User: Here is the puzzle this site poses. The target, a bacterial symmetrical bis(5'-nucleosyl)-tetraphosphatase, offers oily and aromatic side chains such as Leu28, Tyr32 and Phe153, but they sit among charged ones: Arg12, Glu16, Asp25, Glu31 and Arg40. A binder has to cover the first group without stranding the second. The starting point is an 83-residue minibinder whose first helix lies along this surface and whose loop-like tail is rich in charge. How does each change to it fare?

Target sequence: MESKSSNLKKIRKAMEKSLDSKRFDHTLGVEYTAAALAMRYNEDITKAQTAGLLHDCAKCMSNEKRLSICKKHNISINKIERKNPFLLHAKVGSYVAMQKYHVHDSDTINAILNHTTGRPDMSLLEKIIYVADYIEPGRKQAPNLTEIRQLAFSDLDEALFRILEDTLVYLRTVDGDVDPMTQKTYEFYKAKKNTNVL

Starting binder sequence: NNDEYRLAFEIKMALEALIMYLEGLLVESEPKGDPELTKMLEAVLKELNKLVDPLEKFEKKYKKKYKDDDDDDDDDRKRRKKQ

Predicted starting complex, target first:
């Protein structure tokens, strides 16, 4: 009965109600940026919009709520996540997308799950959401933002690698905890880049 | 409610995403040199960029009507990329 456009409208309205205004504005920026990247790289535009709209759906929850959802539903929590429960918003968000928003496409769920750290050998959709989250037009200040925005629409893997590189430099500069997955993602794309040179 | 703000903001986001897309195509195509394609992309970008400021002014007009943000500017860059 309902079209894909009507389903997107419902998700967008639900995000407006559940997210604070700044998070929702960012979410809309990611939706449209992901759609543009999907057009550029021949990905399913509706999947990109859906993952973009839902990527932060658990961001405005309390840490206690995130932990409760994980415990109740047997979602594993690693040592770093237990110490820093705000890191769980992507993992909890992927669960909420499945249960509350009835997203069943595994690629879309993985794009939500992995949007903060990436993972080794991401799908095209996963790369699109990871990059869109960084470059969306509402983001005002980030390292190399103008250059990375241009790269994103000409060489997605290079844009992705630059974001990973800048993220790790920043985290080391502020002595921040580094999720091992972010490091693994970086190492994968560094190795892939060196192989392709030859 | 905030329908006018939402519509203006969505149009602005779509416009800026399109500008980024076309700028990416321009960067990719310039060294390889179809001068007519390059001229077309530059002309389209010039016209689209003229729309940014008027659209932003329109958006801000409706944003002030109902916005009262708290003082917690979330530095997503630092915290979210950390995880």
């Amino acid at each position: 009965m309902e079209s894909k456009s009507s389903n997107l409208k419902k998700i967008r309205k639900a995000m407006e109600k559940s997210l604070d205004s700044k998070r929702f504005d960012h979410t809309l920026g990611v939706e449209y940026t992901a759609a543009a990247l999907a057009m550029r790289y021949n990905e399913d535009i509706t999947k990109a919009q859906t993952a973009g709209l839902l990527h932060d759906c658990a961001k405005c929850m309390s840490n206690e709520k995130r932990l409760s959802i994980c415990k109740k539903h047997n979602i594993s929590i690693n040592k770093i996540e237990r110490k820093n429960p705000f890191l769980l918003h992507a993992k909890v968000g992927s669960y909420v997308a499945m249960q509350k928003y009835h997203v069943h496409d595994s690629d879309t769920i993985n794009a939500i799950l992995n949007h903060t750290t990436g993972r080794p050998d991401m799908s095209l959709l996963e790369k699109i959401i990871y990059v869109a989250d960084y470059i969306e037009p509402g983001r005002k200040q980030a390292p190399n933002l103008t250059e990375i925005r241009q790269l994103a629409f000409s060489d997605l893997d290079e844009a992705l690698f630059r974001i990973l590189e800048d993220t790790l430099v920043y985290l080391r500069t502020v002595d921040g905890d580094v999720d091992p997955m972010t490091q693994k993602t970086y190492e994968f794309y560094k190795a892939k880049k060196n192989t392709n040179v030859l | 409610n905030n329908d006018e703000y939402r519509l203006a903001f969505e149009i602005k986001m779509a416009l800026e995403a399109l500008i980024m897309y076309l700028e990416g195509l321009l960067v990719e195509s310039e060294p390889k040199g179809d001068p007519e394609l390059t001229k077309m992309l530059e002309a389209v970008l010039k016209e689209l960029n003229k729309l940014v400021d008027p659209l932003e002014k329109f958006e801000k007009k409706y944003k002030k009507k109902y916005k009262d943000d708290d003082d917690d500017d979330d530095d997503d860059r630092k915290r979210r990329k950390k995880q």

Advisor: One caution first: nobody has measured binding here, and both the structures and the effects of the mutations are a prediction model's output. The starting binder is the first reference. A mutation joins the reference only if it is predicted to improve on it.

User: Round one is G24A, near the end of the binder's first helix. What does the added methyl group do?

Advisor: Predicted affinity is higher, so Ala24 is carried forward. Gly24 only grazes the target's Gln150, Phe153 and Ser154, whereas Ala24 settles against Phe153. A likely reason is that the small nonpolar methyl suits an aromatic neighbor. The pose also shifts: the binder's Glu10 gains a salt bridge with the target's Arg12, and its Arg6 a hydrogen bond to Ser21, so the methyl may not act alone.

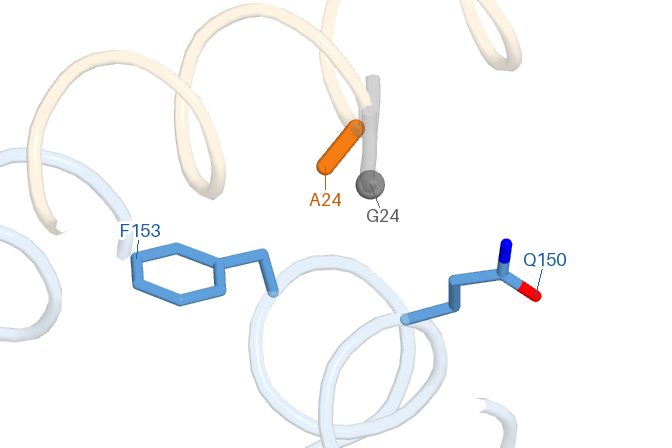
Close-up of G24A, with the old side chain in gray, the new one in orange and the target's Gln150 and Phe153 in blue. Here and below, any dashes link polar atoms that lie close in one sampled model; the text follows the consensus of the predictions, so the two can differ.

User: Round two goes to the far end of the chain, with Q83R at the last residue. Does a positive charge there matter?

Advisor: Computed binding stays level, and the reference keeps Gln83. That glutamine rests against the target's Asn84 and Leu87, while Arg83 finds no lasting partner. The lost contact seems to cost little, perhaps because a chain end is mobile.

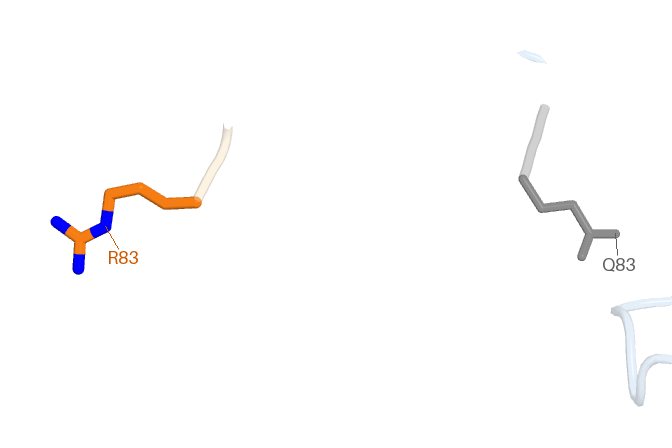
Close-up of Q83R, with the old binder laid onto the new pose; no target residue is close enough to be drawn.

User: Round three is Y21F, in the first helix. It removes one hydroxyl and keeps the ring.

Advisor: Predicted affinity is lower, and Tyr21 stays. Tyr21 touches the target's Met39, Arg40 and Phe153; Phe21 keeps Arg40 and Phe153 but loses Met39. The missing hydroxyl is the only chemical difference, so its polarity probably counts here. The pose moves as well, and the binder's Arg6 loses its hydrogen bond to Ser21.

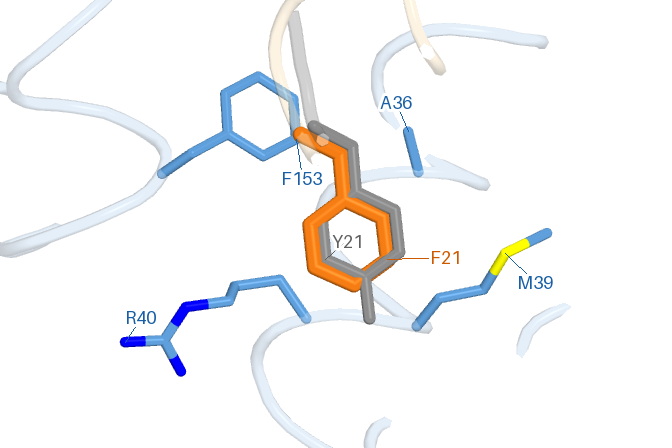
Close-up of Y21F, with the target's Ala36, Met39, Arg40 and Phe153.

User: Round four combines three mutations: F9Y and E16M in the first helix, and K78N in the tail.

Advisor: The trio is superior by the score, so Tyr9, Met16 and Asn78 all enter the reference. Phe9 lies against the target's Asp25 and Leu28, and Tyr9 keeps only Asp25. At position 16, both the old glutamate and the new methionine rest on Pro137, where an uncharged, oily side chain is plausibly the better match. Lys78 gives up its contact with Tyr170, and Asn78 just reaches Arg139. Elsewhere, the binder's Asp76 loses a salt bridge with Lys59. Since the three arrive together, the gain can't be assigned to any one of them.

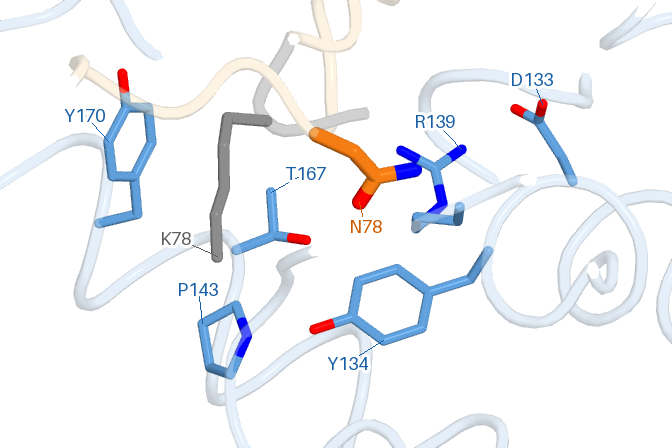
Close-up of K78N, with the target's Asp133, Tyr134, Arg139, Pro143, Thr167 and Tyr170.

User: Round five is also a triple: Y9I and E10H in the helix, plus R77A in the tail.

Advisor: This set is predicted to diminish binding, and none of it is kept. Ile9 still touches the target's Asp25. His10 keeps its hydrogen bond to Tyr32 but loses Glu10's salt bridge with Arg12 and its contact with Leu28. It also leaves behind Glu10's awkward closeness to the target's Glu31, which is negative too. Arg77 has no steady contact to lose, and Ala77 only brushes Tyr170. Losing a charge pair may contribute, but the round doesn't separate the three.

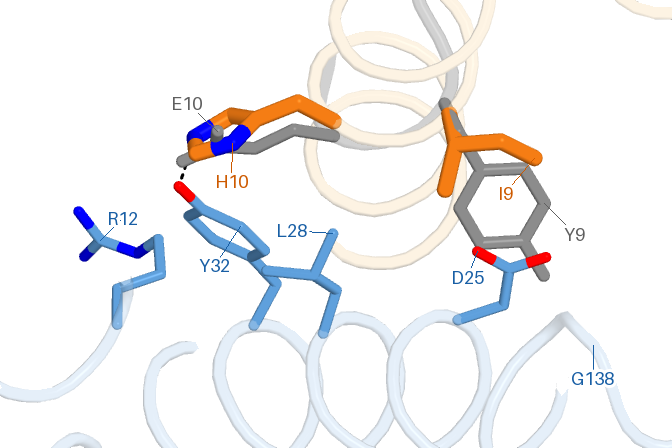
Close-up of Y9I and E10H, with the target's Arg12, Asp25, Leu28, Tyr32 and Gly138.

User: Round six brings A17L and Y21H in the helix, with D71E in the tail. Leucine is much bigger than alanine, so does it cover more of the target?

Advisor: Computed binding goes down by a large margin, and the reference is unchanged. Leucine does cover more: Ala17 touches only the target's Tyr32, while Leu17 reaches Tyr32, Thr33, Pro137 and Phe153. But the pose shifts, and the binder's Arg6 and Glu10 lose their links to Ser21 and Arg12. His21 drops Met39, and residue 71 has no steady contact either way. One reading is that the extra bulk at 17 disturbs polar pairings nearby, though Y21H could be just as responsible.

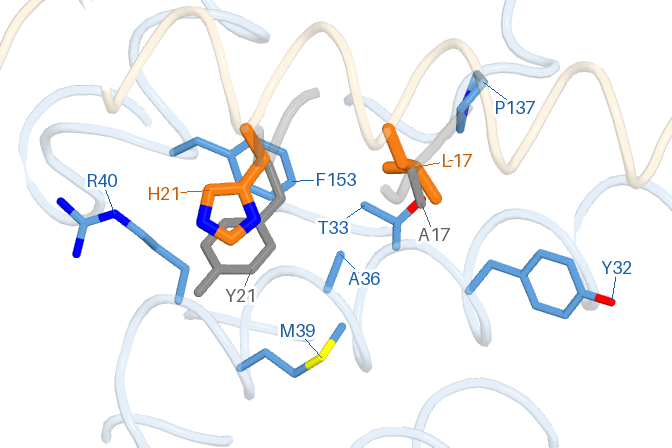
Close-up of A17L and Y21H, with the target's Tyr32, Thr33, Ala36, Met39, Arg40, Pro137 and Phe153.

User: Round seven is Y9I by itself.

Advisor: Predicted affinity decreases, so Tyr9 remains. Ile9 keeps Asp25 and even adds Leu28, although the binder's Glu10 lets go of Leu28. Counting contacts therefore doesn't explain the loss. Polarity might: isoleucine is purely oily, while tyrosine has a hydroxyl to offer beside a charged aspartate.

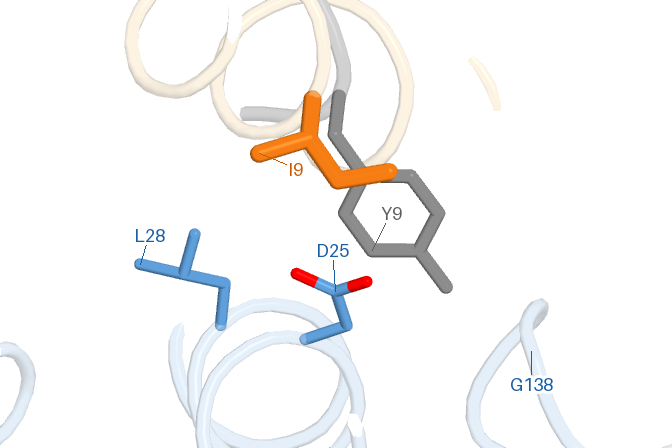
Close-up of Y9I, with the target's Asp25, Leu28 and Gly138.

User: Round eight changes R6Y and Y21Q in the helix, and D76Q in the tail.

Advisor: The triple is inferior by the score and is dropped. Arg6 is busy in the reference, with salt bridges to the target's Glu16 and Asp25 and a hydrogen bond to Ser21. Tyr6 replaces these with plain contacts to Glu16, Phe24 and Leu28. Gln21 holds on to Phe153 but not to Met39 or Arg40, and residue 76 does little in either form. Removing a positive charge from between two acids is a reasonable suspect, but Y21Q is there too and the blame can't be divided.

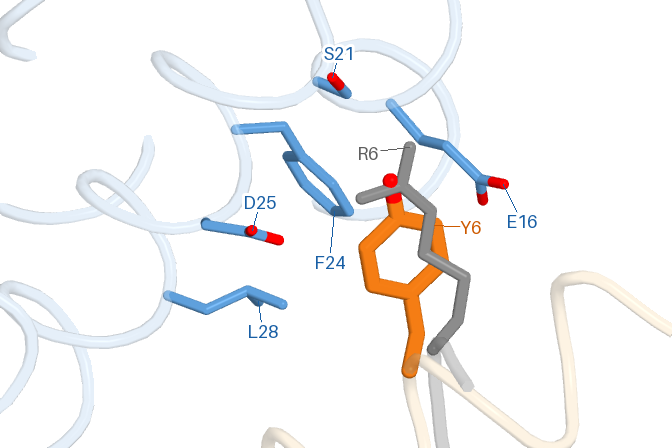
Close-up of R6Y, with the target's Glu16, Ser21, Phe24, Asp25 and Leu28.

User: Round nine stays in the tail: D72E, D74Q and Q83S.

Advisor: Predicted affinity is essentially unchanged, and the reference stands. Asp72's backbone makes a hydrogen bond to the target's Lys22, which Glu72 loses. Residue 74 trades a faint touch on Lys59 for one on Arg23, and residue 83 has no steady contact before or after. The likely lesson is that this stretch of tail contributes little.

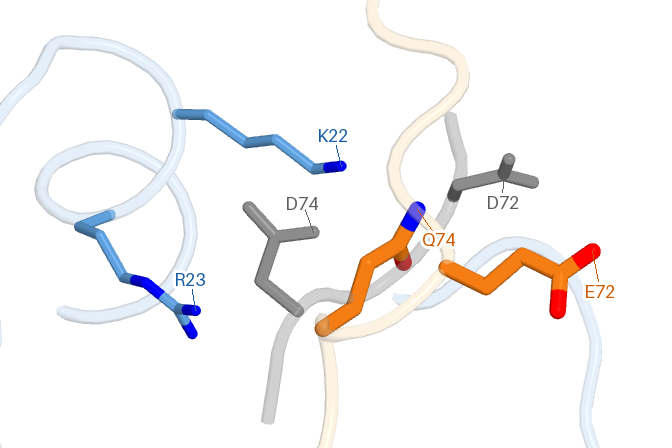
Close-up of D72E and D74Q, with the target's Lys22 and Arg23.

User: Round ten puts three mutations in the first helix: Y9R, E10L and Y21L.

Advisor: Predicted affinity is much lower, and all three are discarded. Arg9 does gain a salt bridge with the target's Asp25 and a hydrogen bond to the backbone of Ser21. Against that, Leu10 gives up the salt bridge with Arg12 and the hydrogen bond to Tyr32, Leu21 loses Arg40, and the binder's Tyr5 loses Asp25. An oily leucine can't replace Glu10's charge, which may be part of the cost, but the shares remain unknown.

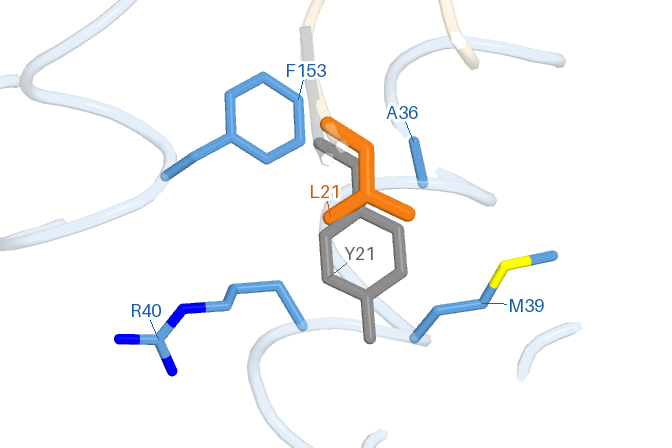
Close-up of Y21L, with the target's Ala36, Met39, Arg40 and Phe153.

User: Round eleven tries Q83R again, now on the updated reference.

Advisor: There is again no real change in computed binding, and Gln83 stays. In this reference Gln83 has no steady contact, and Arg83 merely grazes the target's Tyr170. The binder's Asp72 picks up a salt bridge with Lys22, yet the prediction hardly moves, in keeping with a chain end that matters little.

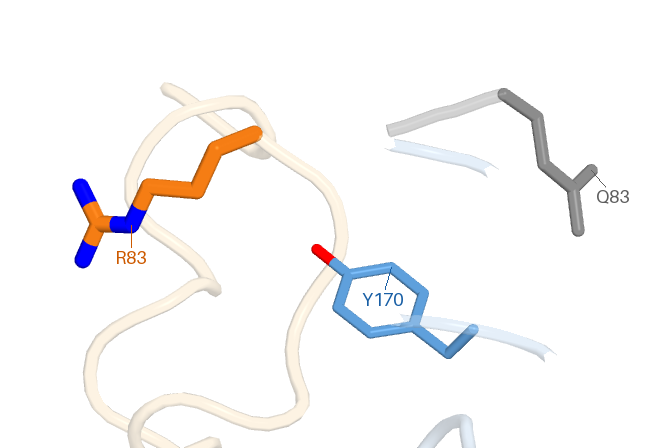
Close-up of Q83R, with the old binder laid onto the new pose and the target's Tyr170.

User: Round twelve pairs Y21F in the helix with D76A and R79W in the tail. Can a big tryptophan anchor the tail?

Advisor: It finds plenty to touch, but the set is predicted to weaken binding and isn't adopted. Trp79 lies against the target's Tyr134, Ala142, Pro143 and Tyr170, where Arg79 has no steady contact. Ala76 reaches Lys22 and Arg23, with a backbone hydrogen bond to Arg23. Phe21 again loses Met39. As Y21F also scores worse alone, it probably contributes here, and the new tail contacts don't make up the difference.

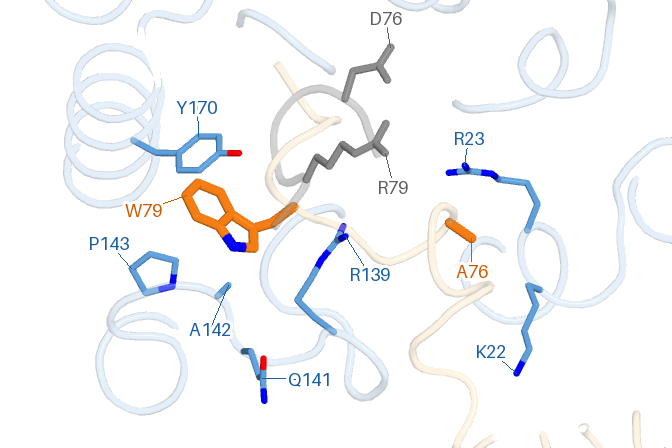
Close-up of D76A and R79W, with the target's Lys22, Arg23, Arg139, Gln141, Ala142, Pro143 and Tyr170.

User: Round thirteen is Y21N alone, a small polar side chain in place of the ring.

Advisor: Computed binding drops sharply, so Tyr21 stays. Asn21 keeps Phe153 but loses both Met39 and Arg40. Asparagine is polar but has no ring and less reach, which fits a larger predicted loss than the one for phenylalanine, which keeps the ring.

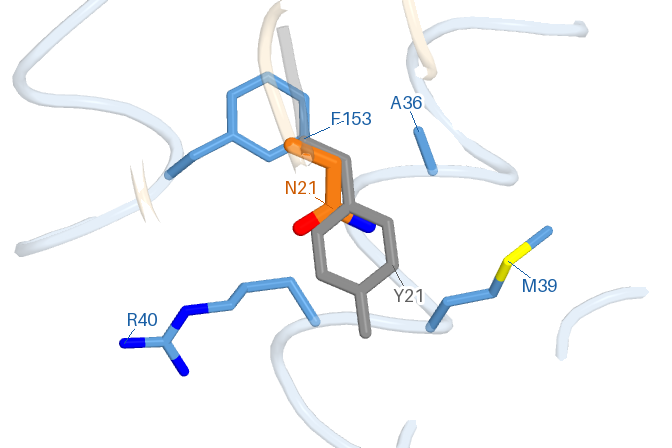
Close-up of Y21N, with the target's Ala36, Met39, Arg40 and Phe153.

User: Round fourteen is A14I, also in the first helix.

Advisor: The prediction barely changes, and the reference keeps Ala14. Both side chains rest on the target's Tyr32, and isoleucine's extra bulk brings no new partner, which may be why nothing is gained.

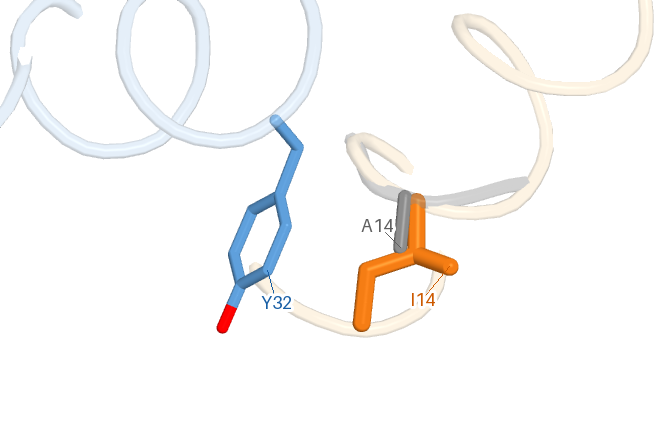
Close-up of A14I, with the target's Tyr32.

User: Round fifteen joins Y9I and M13L in the helix with R80D in the tail.

Advisor: Predicted affinity is lower, and the reference holds. Ile9 still meets Asp25, Leu13 keeps Met13's contacts with Leu28, Gly29 and Pro137, and Asp80 stays on Tyr170. What disappears is the binder Glu10's salt bridge with Arg12. Y9I is also unfavorable alone, so it is a probable contributor; M13L and R80D remain untested singly.

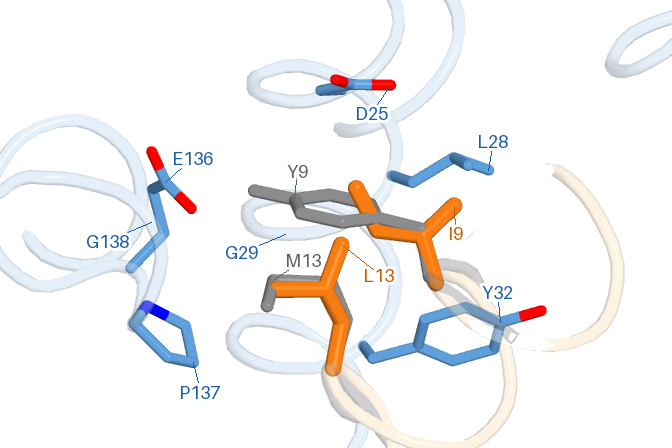
Close-up of Y9I and M13L, with the target's Asp25, Leu28, Gly29, Tyr32, Glu136, Pro137 and Gly138.

User: Which design comes out on top, then?

Advisor: The reference set in round four, which carries G24A, F9Y, E16M and K78N. Its predicted affinity is far higher than the starting design's, and the model is confident of the interface.

Final binder sequence: NNDEYRLAYEIKMALMALIMYLEALLVESEPKGDPELTKMLEAVLKELNKLVDPLEKFEKKYKKKYKDDDDDDDDDRNRRKKQ

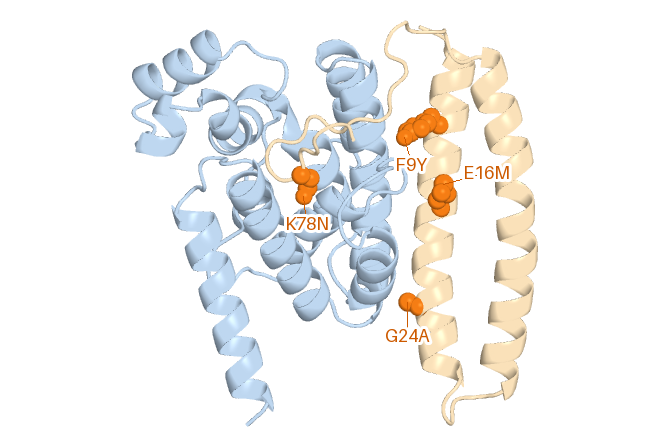
The whole final complex, with the target in pale blue, the binder in pale orange and the side chains that differ from the start as orange spheres.

User: So what does this target want from a binder?

Advisor: The predictions favor a first helix that mixes aromatic, oily and charged side chains, each facing a suitable partner. Position 21 gives the clearest lesson. It wants tyrosine, against the target's Met39, Arg40 and Phe153: phenylalanine and asparagine each score worse alone, and every set containing histidine, glutamine or leucine there scores worse too. Position 9, beside Asp25, favors tyrosine over isoleucine, but tyrosine's edge over the original phenylalanine is seen only within a trio.

Charge matters around these rings. Arg6 faces the target's Glu16 and Asp25, and Glu10 faces Arg12 and Tyr32. Keeping both looks sensible, though their replacements are tested only in combinations. Near Pro137 and Phe153, modest nonpolar groups fit: Ala24 is favored over glycine by itself, while Met16 is supported only as part of its trio.

As for what to avoid, don't trade Tyr21 for a side chain lacking either its ring or its hydroxyl, and don't assume that more contact means better binding. Leu17 and Trp79 both touch more of the target, yet both belong to sets that score worse. Extra bulk at position 14 brings no predicted gain. The tail's last residue tolerates change with little predicted effect, so the first helix is the better place to spend design effort.